The target is a DM13 domain-containing protein from Rhabditida, possibly just one domain of it.

Target sequence: MGIQKYLTAIPLNSTLAPQPFCCITNPGSPWRGVIGKHYEAATEPIEVLDAKTILLPGFRFKGTQPPDGWIYTGKGAINQNTGKKAMVLGRDEPGHHCALHEDYDGSKDLVARLADDQTIYDIDFISIFCYQYDVNFGHISFQLDPENNPVPAFIPPVSSRPLPKIQPGPHC

Starting minibinder, 79 residues: GSSSKSPKELVEIMKEEIEKIMEKMLKNDGGGGDSEYVKFLFKEWLKFAEENDDEELIEELLKMLKEFEKRKKKKKRRR

A model of the two together, with the target as the first chain:
């Protein structure tokens, strides 16, 4: 529906900026995000908070069992050459970006940041991915574009408010 | 659920080959070529398992790969 085009004509005391996009859903199961085949990889419907930031609600993954697992984003075929590893806010830093070696039971939401050379418009998959051995544990496919699916531009925090710390696996 | 049939028999054969290579590596300190050969075999078997959509086999192979890396790591620390 083109209702958002009409919303851009609403007075200044309403929402004038693009809003977070909810939700990227599984085509066969709109109550779900990723429905993975391996290691219980799964999410609830995925929200795009801004052009470089995604919310992975109810994140599940038995990260202690496979050799490695990453939140992996890219375009086209899902393999070692087509994506980048996204960072988990409150867990990863540019100098300390580790595989998901801990178990996630769905009780927490993850907030992931896309690589510097990616925006939500540059990718068409989000995967929980074994990069070391090129195995896709589960993914969701989608396509957003700026004209039909505007989202907020990347907005860095105004203050250095720390995100809730999610303890990374002990080995990086 | 899908059923896993003949691919499991092939995995058992591969397990035996991997164990033989691992035993040789534990006895001999050299073997960078052996480690690369093992990784190559696992990658070929992973492709085979993926082509057959054998979820159980994929996870079994990844478990073996993780064990292989752990054993290699412990061997180097004991030196």
């Amino acid at each position: 529906m083109g209702i958002q085009k009409y919303l851009t004509a609403i007075p200044l005391n309403s929402t004038l900026a693009p809003q977070p996009f909810c939700c990227i859903t599984n085509p066969g199961s709109p109550w779900r995000g990723v429905i993975g085949k391996h290691y219980e990889a799964a999410t609830e419907p995925i929200e795009v908070l801004d052009a470089k930031t995604i919310l992975l609600p109810g994140f599940r993954f038995k990260g202690t069992q496979p050799p490695d697992g990453w939140i992996y984003t890219g375009k086209g075929a899902i393999n070692q050459n087509t994506g980048k590893k996204a960072m988990v806010l409150g867990r990863d830093e540019p100098g300390h970006h580790c595989a998901l070696h801990e178990d996630y039971d769905g009780s927490k939401d993850l907030v992931a940041r896309l690589a510097d050379d990616q925006t939500i418009y540059d990718i068409d998959f989000i995967s929980i991915f074994c990069y070391q051995y090129d195995v896709n544990f589960g993914h969701i496919s989608f396509q957003l574009d700026p004209e039909n699916n505007p989202v907020p531009a990347f907005i860095p925090p105004v203050s250095s408010r720390p995100l809730p710390k999610i303890q990374p696996g002990p080995h990086c | 659920g899908s059923s896993s049939k003949s691919p499991k028999e092939l995995v058992e054969i591969m397990k035996e080959e991997i164990e033989k290579i691992m035993e040789k590596m534990l006895k001999n300190d050299g073997g960078g070529g052996d480690s690369e050969y093992v990784k190559f075999l696992f990658k070929e078997w992973l492709k085979f398992a993926e082509e057959n959509d054998d979820e159980e086999l994929i996870e079994e192979l990844l478990k073996m790969l993780k064990e292989f890396e752990k054993r290699k790591k412990k061997k180097k620390r004991r030196r």

The site combines target loops, including Lys37 to Tyr39, Thr64 to Pro67 and Tyr133, with strand residues such as Val135 and Phe137. The binder meets it mainly through helix 3. Nothing here is measured: all structures and outcomes are computed predictions. Each trial makes replacements in the best design so far, the parent sequence, and is compared with it.

Would the L46W variant be a stronger or a weaker candidate for binding?

Result: Much weaker, the prediction suggests. Binder Leu46, in helix 2, rests against target Val135, and with tryptophan there the binder has no reliable placement. The large ring may not fit where leucine does.

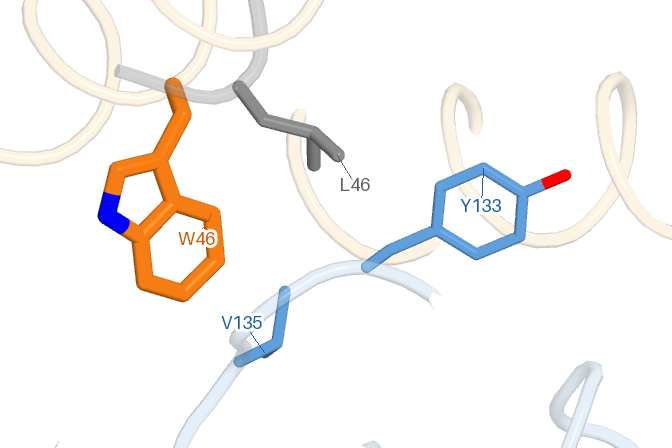
L46W beside target Tyr133 and Val135, with the old side chain gray, the new one orange and target residues blue. Only one of the repeated predictions is pictured each time, with dashes for its possible hydrogen bonds; the discussion ignores those that don't recur across predictions.

How would you describe the impact of L62D on binding?

Result: Strongly negative, as modelled. Binder Leu62, in helix 3, nestles among target Tyr39, Pro67, Tyr133, Val135 and Phe137. Aspartate yields no convincing complex, probably because burying a charge in this hydrophobic patch is costly.

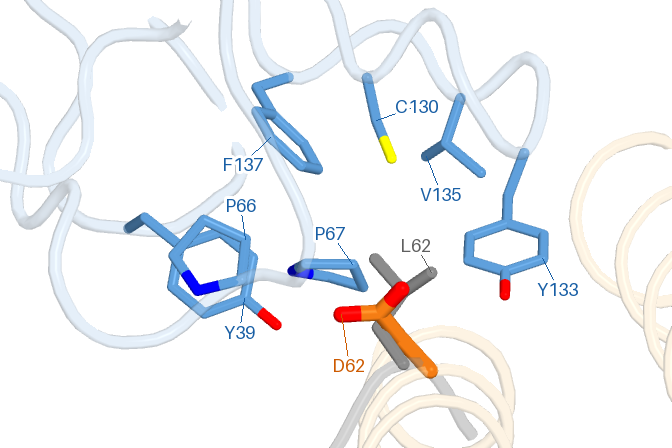
L62D laid onto the parent's pose, among target Tyr39, Pro67, Tyr133, Val135 and Phe137.

Is the variant with L65F and K66Q predicted to be the better binder?

Result: No, predicted far worse. In helix 3, binder Leu65 touches target Tyr133, while binder Lys66 hydrogen-bonds to the backbone of target Thr64, Gln65 and Pro66. The variant's position is uncertain. Neutral glutamine may suit those backbone oxygens less well than lysine, but either replacement could be responsible.

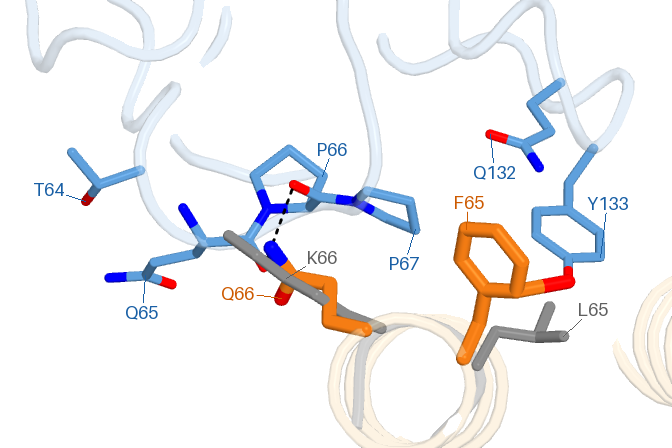
K66Q and L65F near target Thr64 to Pro67 and Tyr133.

Would L65Q with E69A make a stronger or a weaker candidate?

Result: Far weaker in the prediction, with no dependable binding arrangement. Binder Leu65 and Glu69 both engage target Tyr133, by nonpolar contact and a hydrogen bond respectively. Glutamine is polar and alanine's side chain cannot hydrogen-bond, so the pair plausibly loosens the hold on that tyrosine.

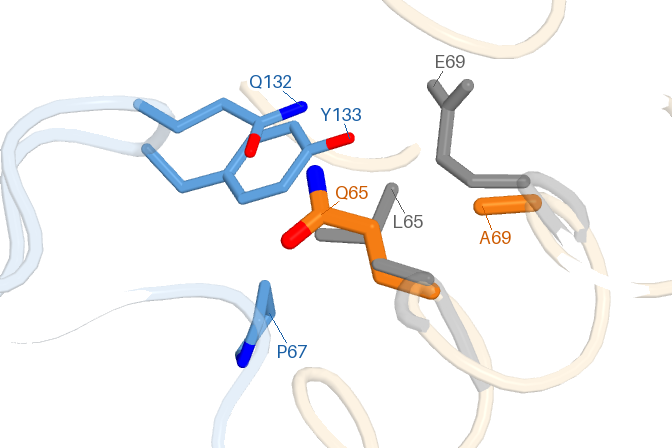
E69A and L65Q overlaid on the parent's pose, with target Pro67, Gln132 and Tyr133.

What impact do E55W, E59L, L62W and K66L have together?

Result: A very negative one is predicted. Along helix 3, binder Glu55 lies against target Lys37 and His38, and binder Glu59 hydrogen-bonds to that histidine. The leucines cannot reproduce the hydrogen bonds of binder Glu59 and Lys66, and tryptophan may overfill the space around position 62. No clear complex emerges, and the causes cannot be separated.

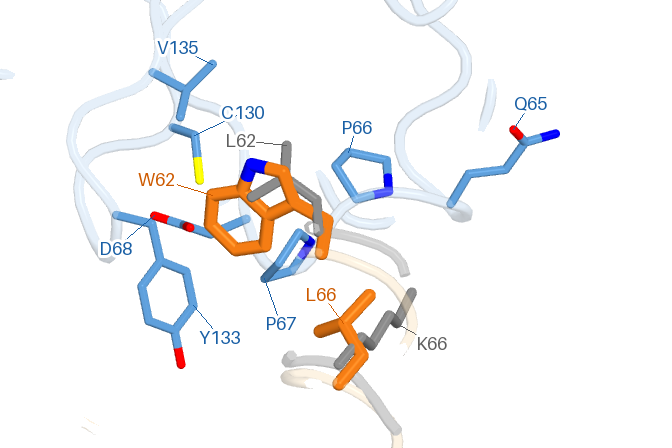
L62W and K66L laid onto the parent's pose, near target Pro66, Pro67, Tyr133 and Val135.

Is the variant carrying I58A and E59S expected to bind better?

Result: No, it is expected to bind far worse. Binder Ile58 and Glu59 both contact target His38, and the glutamate also reaches target Tyr39. Shorter side chains probably leave these rings poorly covered, which may be why the variant cannot be placed reliably.

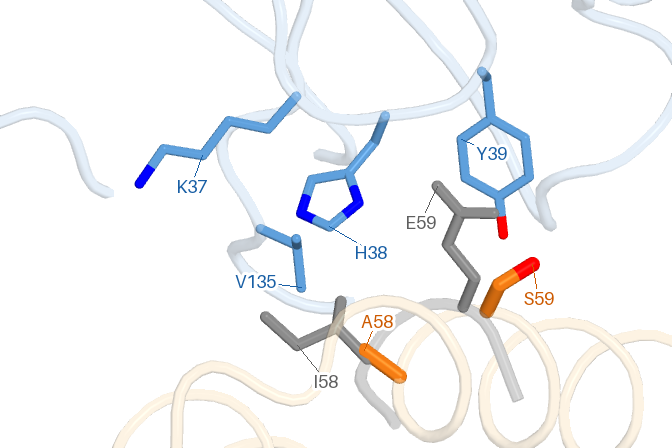
E59S and I58A overlaid on the parent's pose, beside target Lys37, His38, Tyr39 and Val135.

Would the E55V variant be a stronger or a weaker candidate?

Result: Stronger, it seems from the prediction. Binder Val55 sits against target Lys37 and His38, just as glutamate does. With the partners unchanged, one inference is that this spot prefers compact nonpolar surface to a charge. E55V joins the parent sequence.

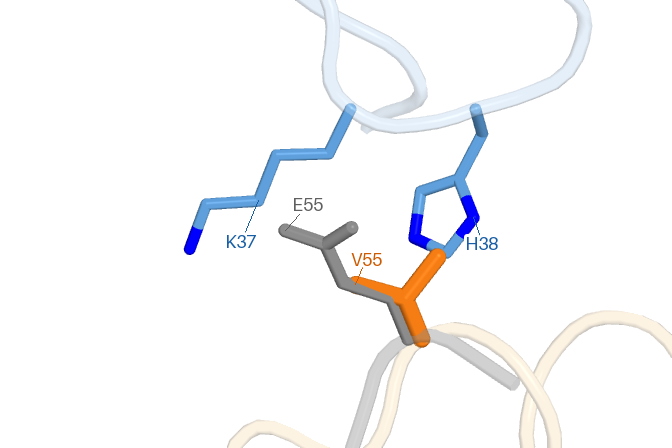
E55V next to target Lys37 and His38.

How would you describe the impact of V38F with L65G?

Result: Positive, as computed. Binder position 38, in helix 2, has no lasting target contact before or after. Binder Gly65 only grazes target Tyr133, and binder Glu69 loses its hydrogen bond to it, but binder Phe42 and Leu46 now press against the ring. Removing leucine may let helix 2 approach, though neither replacement is tested alone. Both are carried forward.

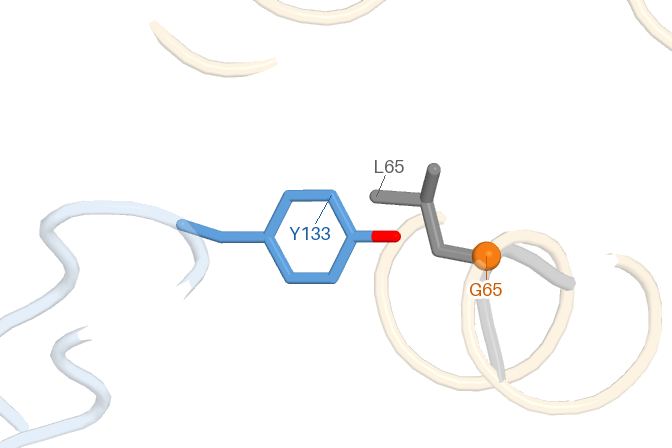
L65G beside target Tyr133.

Is the variant with V55Y, I58N, E59V and L62I predicted to be the better binder?

Result: No, predicted much worse, with no settled position on the target. These helix 3 positions cover target Lys37 to Tyr39 and the hydrophobic patch. Valine cannot keep the hydrogen bond to target His38, asparagine makes a nonpolar contact polar, and isoleucine branches differently from leucine. Any of these, or the bulky tyrosine, could contribute.

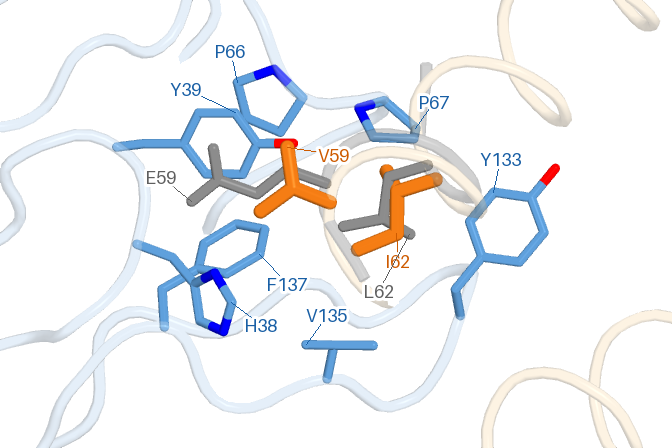
L62I and E59V laid onto the parent's pose, near target His38, Tyr39, Pro67 and Val135.

Would K39T, F42M, E69N and K72L give a stronger or a weaker candidate?

Result: Stronger, according to the model. In helix 2, binder Thr39 gains contact with target Tyr133, and binder Met42 preserves phenylalanine's contact with it. Binder Asn69 hydrogen-bonds to target Gln132, which glutamate only brushes, while binder position 72 still has no persistent partner.

Unchanged residues gain too: binder Lys43 hydrogen-bonds to target Gln80 and leans on target Tyr133, and binder Lys66 settles against target Gln65. A better enclosed tyrosine and new polar links may explain the improvement. All four replacements enter the parent sequence.

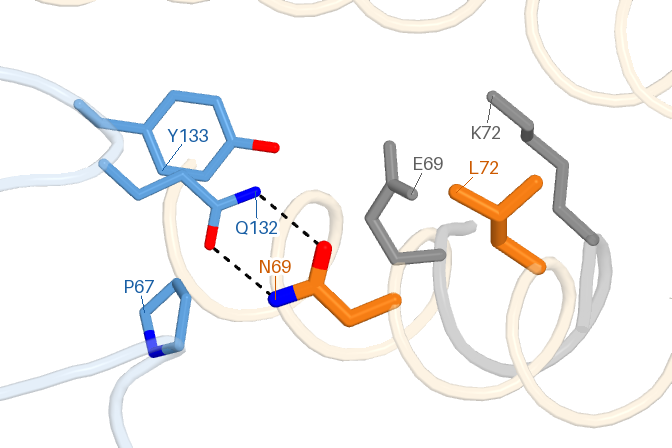
E69N and K72L with target Pro67, Gln132 and Tyr133.

How do M42L, E50M, G65F and K66F affect binding?

Result: Very negatively, by prediction. Binder Met50, in helix 2, and Phe65 make fuller contact with target Val135 and Tyr133 respectively. Binder Phe66 still lies along target Gln65 to Pro67, but lacks lysine's hydrogen bonds to the backbone. Binder positions 39 and 42 lose target Tyr133, and the bonds to target Gln80 and Gln132 disappear. Added hydrophobic contact apparently cannot repay these losses.

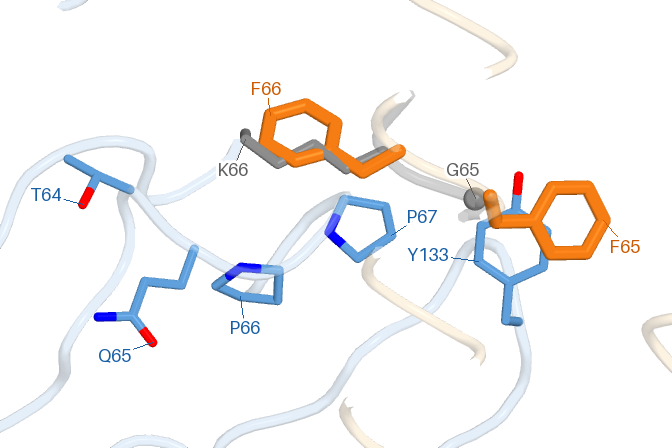
K66F and G65F beside target Thr64 to Pro67 and Tyr133.

Are F38W, K43I, V55L and E59N predicted to make a better binder?

Result: No, a far worse one is predicted, without a trustworthy complex. Isoleucine cannot form binder Lys43's hydrogen bond to target Gln80, and binder Asn59 may be too short to reach target His38. Extra bulk at binder positions 38 and 55 could also matter.

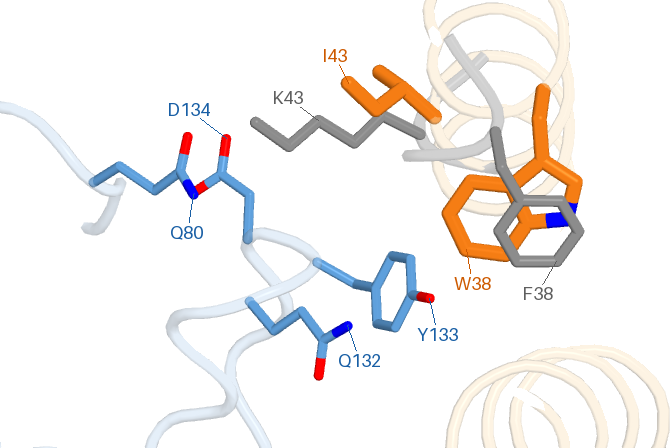
K43I and F38W overlaid on the parent's pose, near target Gln80, Gln132, Tyr133 and Asp134.

Would D53E with V55A be a stronger or a weaker candidate?

Result: Neither; it is modelled as about equivalent. The salt bridge from binder loop residue Asp53 to target Lys37 is lost, and binder Ala55 retains only a faint touch on target His38. The contacts do not explain the tie, though it suggests that engaging target Lys37 is dispensable. The parent sequence stays.

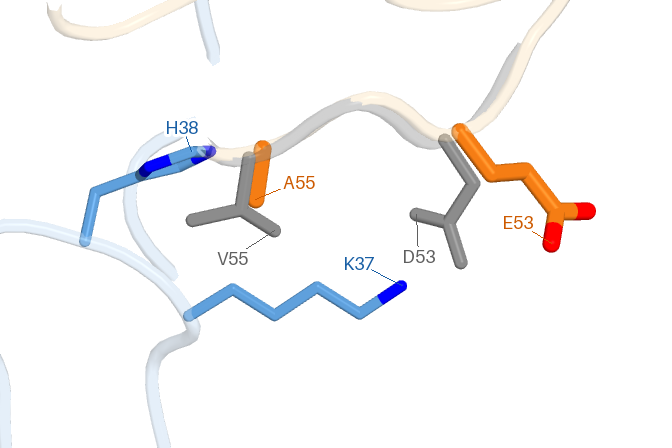
V55A and D53E near target Lys37 and His38.

How would you describe the impact of S3A with E23K?

Result: Negligible, the prediction suggests. Binder position 3, in a loop, and position 23, in helix 1, have no regular target contact in either form, which probably explains why even a charge reversal matters little. Neither replacement is kept.

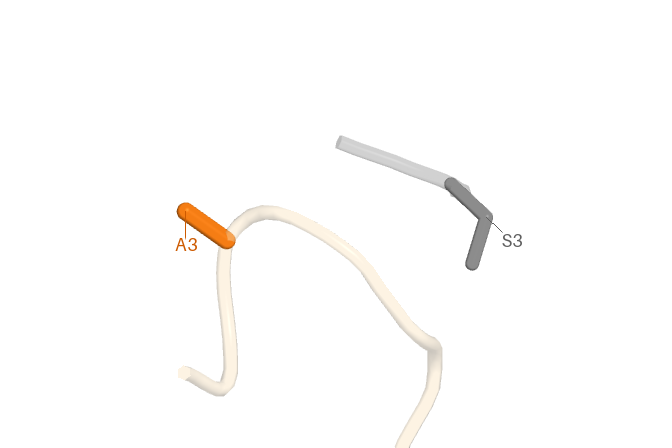
S3A with the old binder laid onto the new pose and no target residue close enough to draw.

Is the variant with I21V and G31I predicted to be the better binder?

Result: No, predicted comparable. Binder position 21, in helix 1, and position 31, in a loop, remain outside the interface, and the parent sequence is retained.

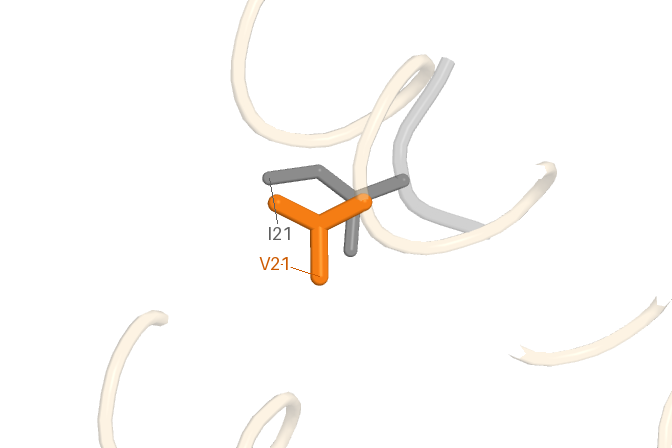
I21V, with no target residue near enough to show.

The best design carries V38F, K39T, F42M, E55V, L65G, E69N and K72L. It is predicted to bind far better than the start, through a confidently modelled interface.

Final sequence: GSSSKSPKELVEIMKEEIEKIMEKMLKNDGGGGDSEYFTFLMKEWLKFAEENDDVELIEELLKMGKEFNKRLKKKKRRR

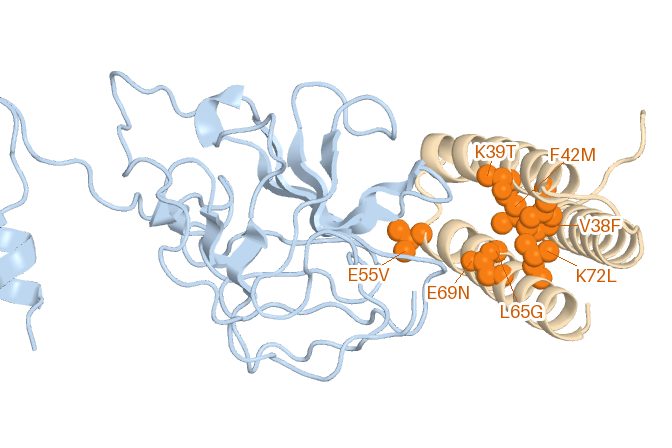
The final complex, with the target pale blue, the binder pale orange and side chains that differ from the start as orange spheres.

What does this target want from a binder?

The predictions favor leucine at binder position 62, in the hydrophobic patch, with binder Thr39, Met42, Lys43 and Leu46 gathered around target Tyr133 and glycine at binder position 65 perhaps leaving them room. Beside target His38, they favor compact Val55, nonpolar Ile58 and hydrogen-bonding Glu59 on the binder. Polar binder residues Lys43, Lys66 and Asn69 supply hydrogen bonds to the target's Gln80, loop backbone and Gln132 respectively.

They disfavor aspartate at binder position 62 and tryptophan at 46. Replacing binder Glu59 or Lys66 also looks risky: every variant that does so is predicted to bind far worse, although each carries other replacements too.